# Nanobody changes against a Micrococcales heavy-metal-associated domain

The binder covers one face of a helix, the neighbouring strand edge and the start of the following loop on its target, a heavy-metal-associated domain-containing protein from Micrococcales. All structures and outcomes here are computed, with nothing measured in a lab.

Target sequence: MSEYLVDGMTCGGCASSVSGALAKLDGVSDVQIALVPRGASKVTVYSAAPLPERAVSAAVSEAGYRFAGRS

Starting nanobody: QVQLVESGGGLVQAGGSLRLSCGASGTTHTPHDAGWYRQASGKQRELVASIDHNGRTDYADSVKGRFTISRDNAKNTVYLQMNSLKPEDTAVYYCKAEFRSGRIVSFYWGQGTQVTVSS

The two are predicted to dock like this:
């Protein structure tokens, strides 16, 4: 698993959008999001093989939120 | 850990019907939302049907009127009834479940079940 920080998520709909974008990446089985509405939310991704951080960052940006790094 | 297991896939002739089931193990909680996605060879995974915690459903235009999503919370199971199947429906079908607990939102995807519709 890998953990990332994402800014700008305020609700469950935001979490769903990010999860949907991440699900397009190869081998993603689970996504868990701990929402922090006024800060960086923690996104934990479970995948069969390590994902390129670039791909994760791009998916988050495509969903409309700011990738704030790996945690 | 929560695991989603799809079943009910197989080979069927055009015009036929299949019923897919998705069971969740590793939890006693029912999903907030659930859905079915499919991925045809060489294509991206697309949403087929979704059902929310109030029972509201939504469908892709290509399956509307032919497919029906439902859920049985007592059995922690989500179903997809597929009628009037076409060769274009051939794909791997994946179950998705969304669980919510406070500020934690968890999304799980199944391994997939193959549906093949022959002409």
């Amino acid at each position: 698993m890998s953990e990332y920080l994402v800014d700008g998520m305020t609700c469950g709909g935001c979490a769903s959008s990010v999860s949907g974008a991440l699900a397009k990446l190869d081998g993603v089985s689970d996504v868990q999001i701990a929402l922090v509405p006024r800060g960086a939310s923690k996104v934990t991704v479970y995948s069969a093989a390590p994902l390129p951080e670039r791909a994760v960052s791009a998916a988050v940006s495509e969903a409309g939120y700011r990738f704030a790094g790996r945690s | 850990q929560v695991q989603l297991v799809e079943s009910g896939g197989g080979l069927v002739q055009a015009g036929g019907s299949l019923r897919l089931s998705c069971g969740a193990s590793g939890t006693t909680h029912t999903p907030h939302d659930a859905g079915w996605y499919r991925q045809a060879s060489g294509k991206q995974r697309e949403l087929v049907a979704s059902i929310d915690h109030n029972g509201r459903t939504d469908y892709a235009d290509s399956v509307k009127g032919r497919f029906t999503i439902s859920r049985d919370n007592a059995k922690n199971t989500v179903y997809l009834q597929m009628n009037s199947l076409k060769p274009e429906d051939t794909a791997v079908y994946y179950c998705k479940a969304e669980f919510r607990s406070g500020r934690i939102v968890s999304f799980y995807w199944g391994q997939g079940t193959q549906v093949t519709v022959s002409s």

Residues are numbered sequentially along each chain, not by an antibody scheme. The binder's CDR3 runs beside the target strand, where binder R103, V105, F107 and framework W109 form backbone hydrogen bonds with target L35, I33, V31 and S29, respectively. Each mutant is made from and compared with the working design, the best so far.

1. K96L/V105Y/F107S. Binder K96 grazes target S16, V105 rests on target A15, and F107 covers target A15, S16, S19 and V31. The changes are predicted to render the binder far less sticky. No reliable complex emerges; losing the F107 ring is a plausible cause, though it is not isolated.

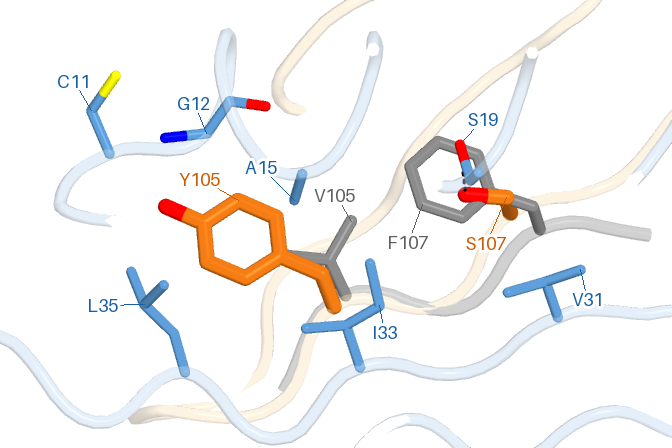
F107S/V105Y near target A15, S19, V31 and I33, with old side chains gray, new ones orange and target residues blue. The close-ups each come from a single predicted structure, whose polar contacts are dashed; the description keeps to bonds found in a majority of the models.

2. R103K/I104Y/S106G. Binder R103 pairs with the target L35 backbone, I104 lies against target Q32 and A34, and S106 hydrogen-bonds to that glutamine. This form is expected to grip much less tightly. Its placement is uncertain; glycine may loosen the paired strand, or tyrosine may crowd it.

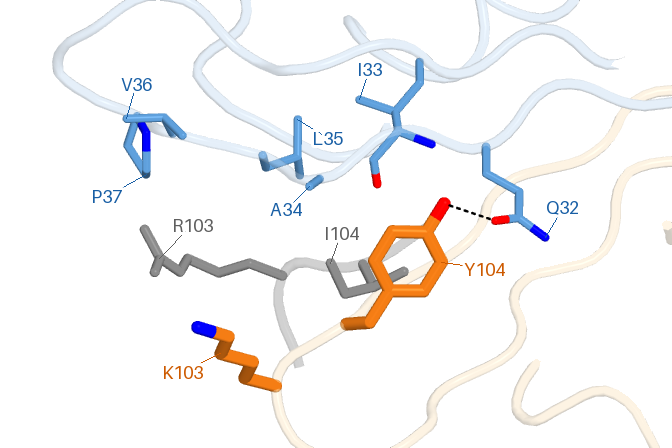
I104Y/R103K beside target Q32, A34, L35 and P37.

3. D33E/R103L. Binder D33, in CDR1, has no lasting target contact, while R103 bonds to the target L35 backbone. With these installed, the binder is predicted to prove about equivalent, and neither is kept. L103 retains the bond and adds packing against target L35, apparently to little effect here.

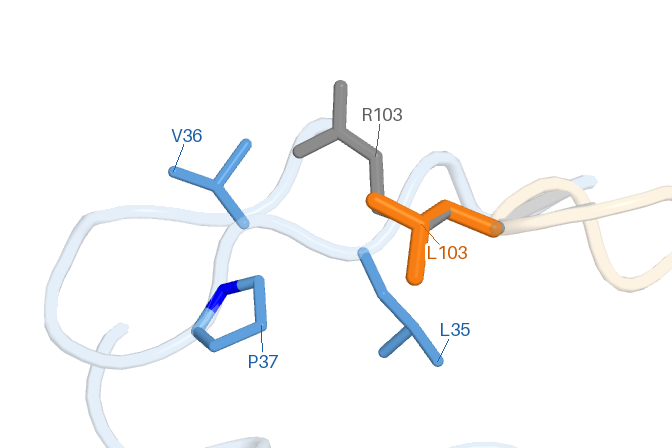
R103L beside target L35, V36 and P37.

4. V105F/Y108S. Binder V105 touches target A15, and Y108 leans on target D30. The changes render the binder stickier in the prediction, and this becomes the working design. F105 spans target G12, A15 and L35, while S108 hydrogen-bonds to target D30. Binder R100 loses its packing against target G12, and R103 reaches target P37. Fuller nonpolar burial, the new hydrogen bond or both could explain the gain.

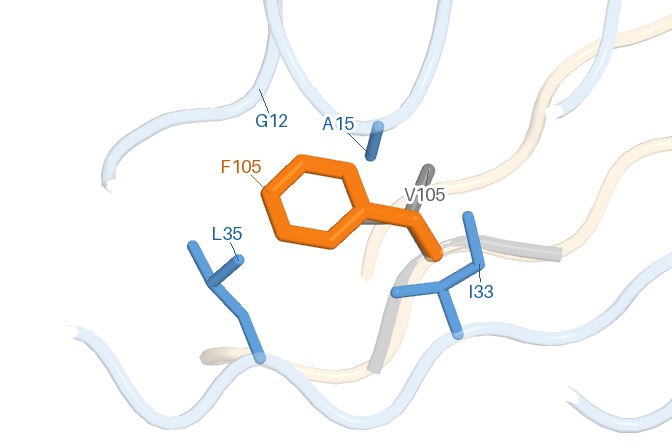
V105F among target G12, A15, I33 and L35.

5. D33E/R103L, now alongside F105 and S108. Binder D33 has no stable target partner, and R103 lies against target L35 and P37. This form is modelled to grip more tightly and is carried forward. L103 keeps the packing and backbone bond with target L35 but not the P37 contact; E33 stays off the target. Since the same pair is neutral in mutant 3, leucine may benefit from sharing target L35 with F105.

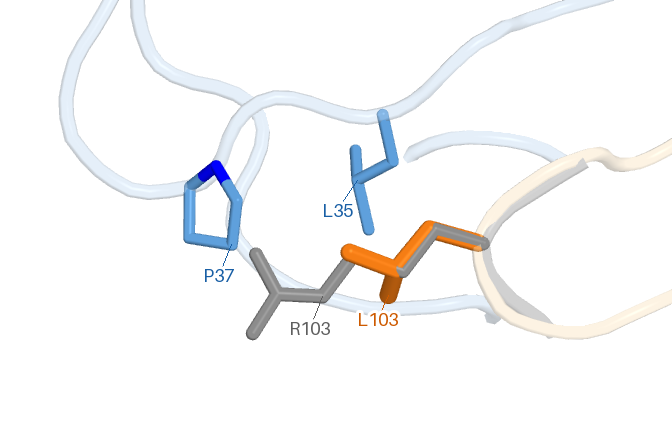
R103L beside target L35 and P37.

6. I104P/F105S. Binder I104 touches target Q32, and F105 covers target G12, A15 and L35. With these installed, the binder is expected to prove far inferior. It finds no dependable position, perhaps because proline distorts the strand while serine removes the aromatic packing.

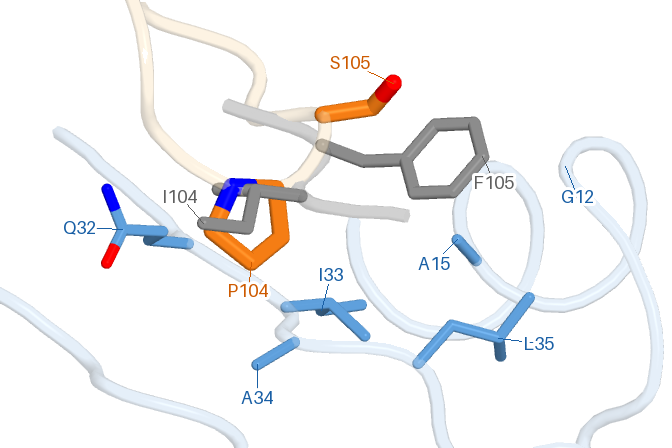
F105S/I104P laid onto the working design's pose, near target G12, A15, Q32 and L35.

7. F105L/S108Y. Binder F105 bridges target G12, A15 and L35, and S108 bonds to target D30. The changes are computed to make the binder less sticky. L105 keeps target L35 but misses the helix, Y108 merely rests against target D30, and binder W109 loses target S19 and V31. Either the shorter reach or the missing hydrogen bond could be responsible.

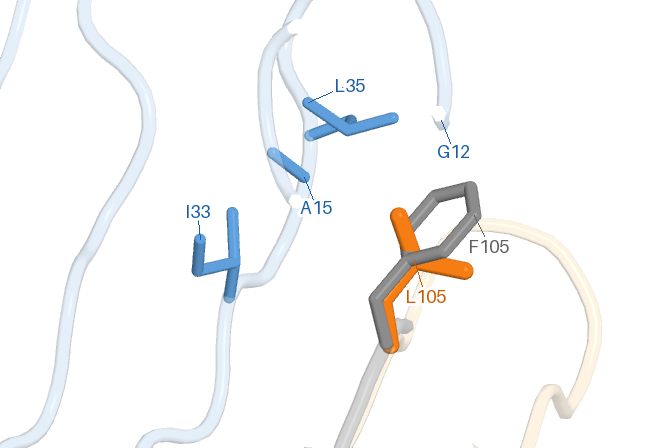
F105L among target G12, A15, I33 and L35.

8. R100E/F105T. Binder R100 brushes target G12, which F105 covers along with target A15 and L35. This form has a much weaker predicted grip. Its contacts cannot be assigned reliably, but threonine is probably too small to replace the ring, and the charge reversal may also matter.

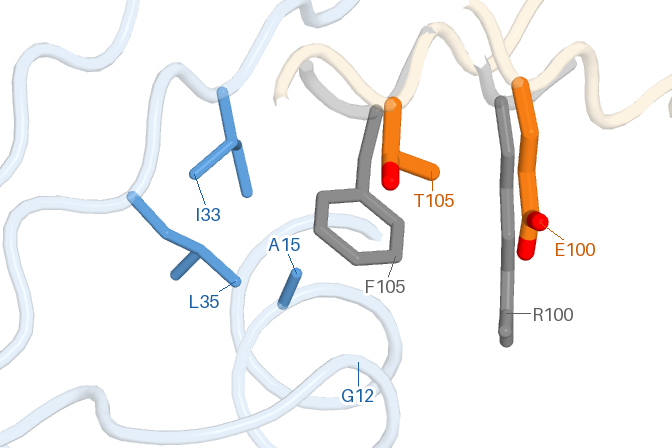
F105T/R100E with target G12, A15, I33 and L35.

9. H29D/H32Y/F99Y. Binder H29 and H32 in CDR1 and F99 in CDR3 have no persistent target contacts. With these installed, the binder is predicted to prove superior, and all three join the working design. The new residues also lack such contacts, so the interface does not explain the gain; an effect on loop shape is possible.

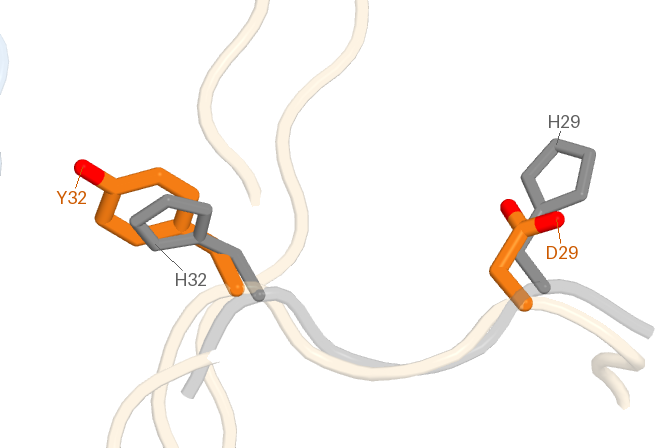
H29D/H32Y, with no target residue near enough to draw.

10. R100Y/I104D/F105L. Binder R100 skims target G12, I104 meets target Q32 and A34, and F105 sits on target G12, A15 and L35. The changes are expected to leave the binder far less sticky. No trustworthy arrangement results. Aspartate puts charge at a packing position, possibly compounding leucine's shorter reach.

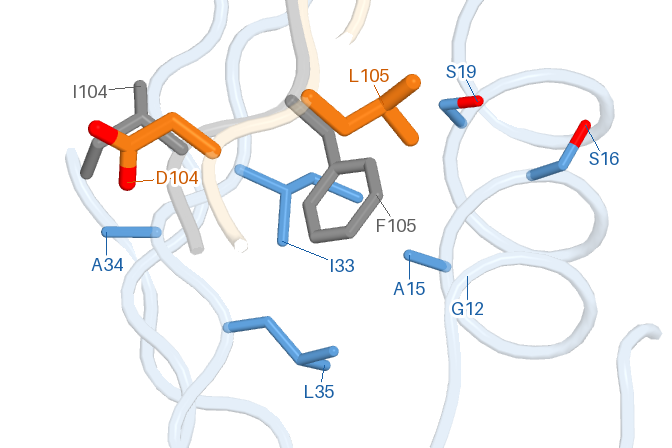
F105L/I104D near target G12, A15, A34 and L35.

11. K96R/F105V/S108Y. Binder K96 lightly contacts target S16 and S19, F105 spans target G12, A15 and L35, and S108 bonds to target D30. This form is computed to grip far less tightly. R96 hydrogen-bonds to target S16 and R100 settles against target G12, but V105 packs only against target A15 and Y108 loses the D30 bond. The added contacts apparently cannot offset undoing mutant 4, and arginine may carry its own cost.

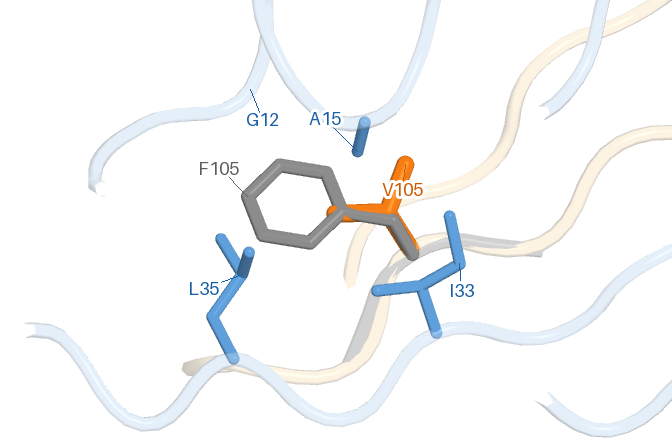
F105V among target G12, A15, I33 and L35.

12. F105R/F107L. Together, these binder rings cover target G12, A15, S16, S19 and L35. With both replaced, the binder is predicted to prove greatly inferior. Its position is unresolved; arginine probably suits the nonpolar patch poorly, and leucine may cover less of the helix.

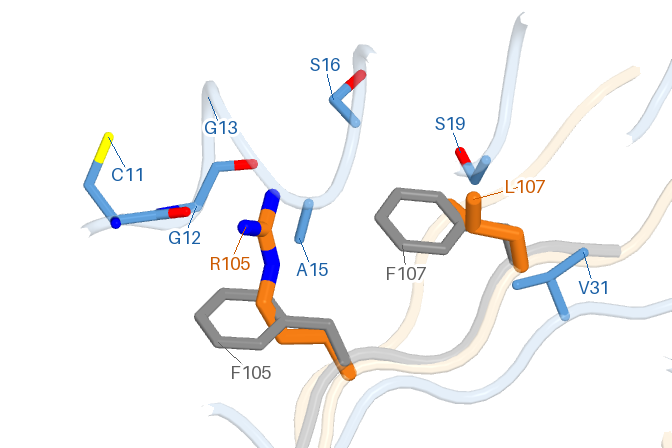
F107L/F105R laid onto the working design's pose, near target G12, A15, S16 and S19.

13. L103V/S108D. Binder L103 lies against target L35, and S108 bonds to target D30. The changes render the binder far less sticky in the calculation. V103 preserves leucine's contacts, whereas D108 places a negative charge beside target D30, making repulsion the likelier cause.

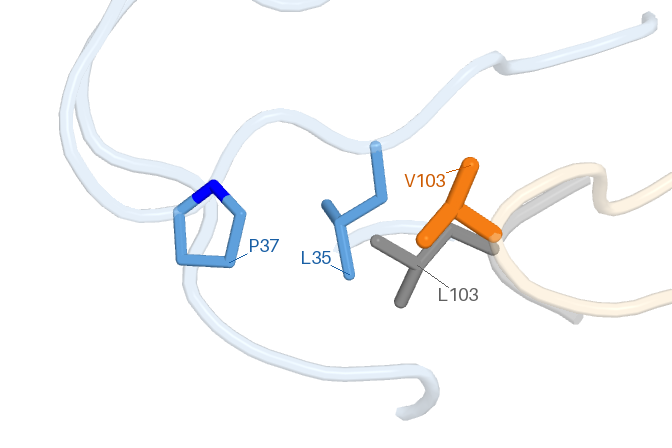
L103V beside target L35 and P37.

14. S106W/S108L. These binder serines hydrogen-bond to target Q32 and D30, respectively. This form is expected to grip less tightly. W106 lies over target Q32 and bonds to target D30, which L108 now presses against. Despite the replacement bond, this polar stretch seems to favor small hydroxyl side chains.

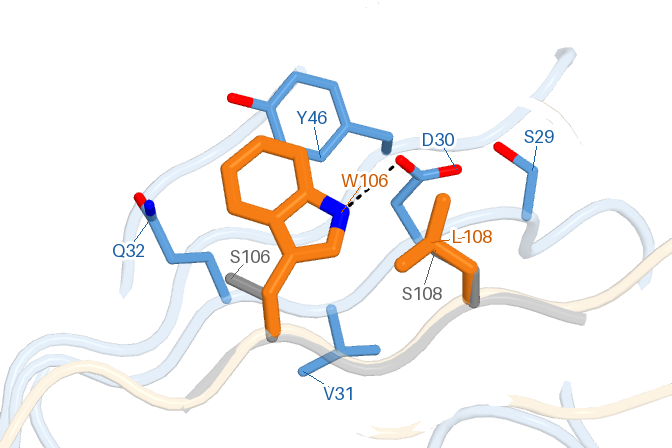
S106W/S108L near target D30, Q32 and Y46.

15. K96G/R100N. Binder K96 only just reaches target S16 and S19, and R100 grazes target G12. With these installed, the binder is modelled as far inferior. Neither new residue holds a target contact. Binder F107 loses target A15 and S16, and S106 trades its target Q32 bond for packing, although binder E98 and W109 gain bonds to target S16 and A23. The original residues may therefore help position CDR3.

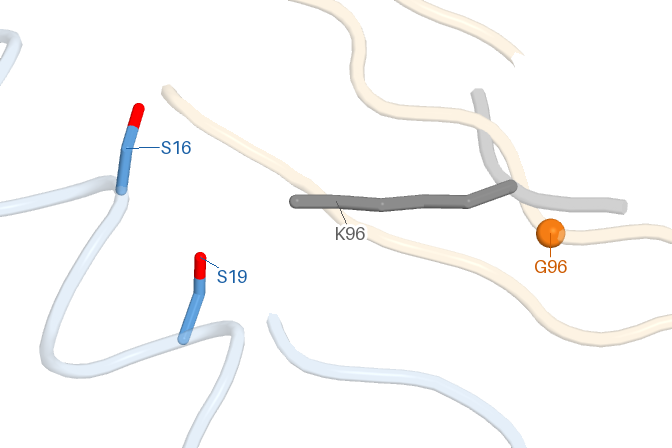
K96G near target S16 and S19.

16. H53F/S108Y. Binder H53, in CDR2, has no regular target contact, while S108 bonds to target D30. The changes are predicted to make the binder less sticky. F53 stays clear, and Y108 touches target D30 without bonding. That lost bond is the simplest explanation, though an indirect effect of F53 remains possible.

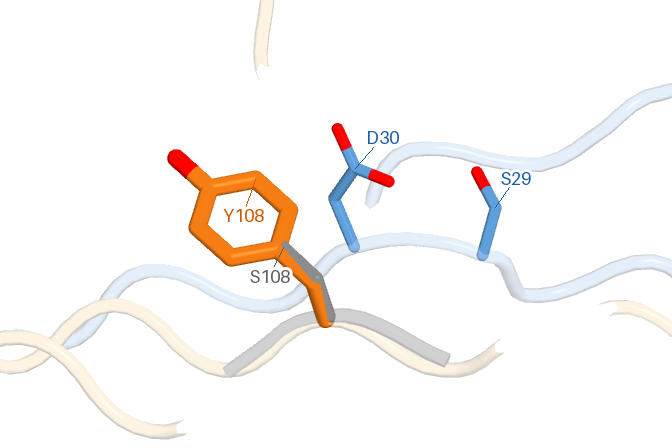
S108Y beside target S29 and D30.

17. E33D/F105V/S108Y. Binder E33 sits outside the interface, F105 covers target G12, A15 and L35, and S108 bonds to target D30. This form is computed to grip less tightly. V105 loses target G12 and L35, and Y108 loses the hydrogen bond. New packing by binder R100 and F107 against target G12 and V31, respectively, seems insufficient to compensate.

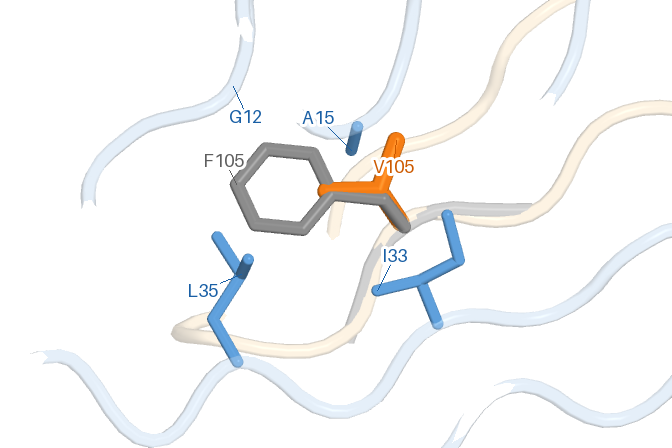
F105V with target G12, A15, I33 and L35.

The best design overall is mutant 9, carrying H29D/H32Y/D33E/F99Y/R103L/V105F/Y108S. It is predicted to bind far better than the start, with moderate confidence in its modelled interface.

Final sequence: QVQLVESGGGLVQAGGSLRLSCGASGTTDTPYEAGWYRQASGKQRELVASIDHNGRTDYADSVKGRFTISRDNAKNTVYLQMNSLKPEDTAVYYCKAEYRSGLIFSFSWGQGTQVTVSS

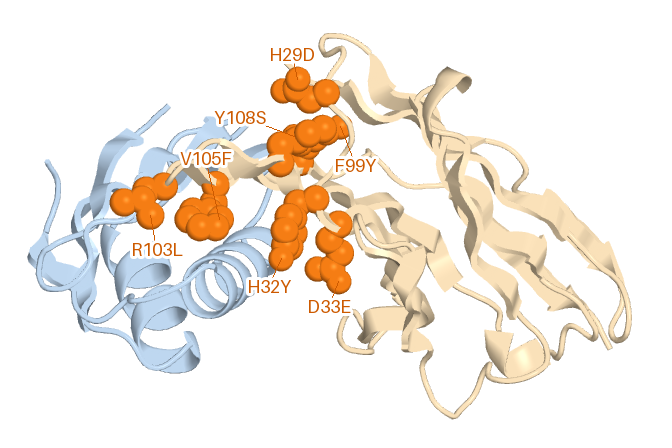
The final complex, with the target pale blue, the binder pale orange and side chains that differ from the start as orange spheres.

Against this target, the predictions favor a binder strand at 103–109 that pairs its backbone with the target's strand edge. They prefer phenylalanine at 105, over target G12, A15 and L35, and retain it at 107, over target A15, S16 and S19. Nonpolar L103 and I104 cover target L35, A34 and Q32, while W109, never varied, covers target S19, A23 and V31. Serines at binder 106 and 108 suit target Q32 and D30.

Every mutant combines changes, so these individual preferences are inferences. The predictions argue against smaller or charged residues at binder 105, losing the ring at 107, proline or aspartate at 104, glycine at 106, bulk or negative charge at 108, and replacing K96 or R100 simply because they touch the target so lightly.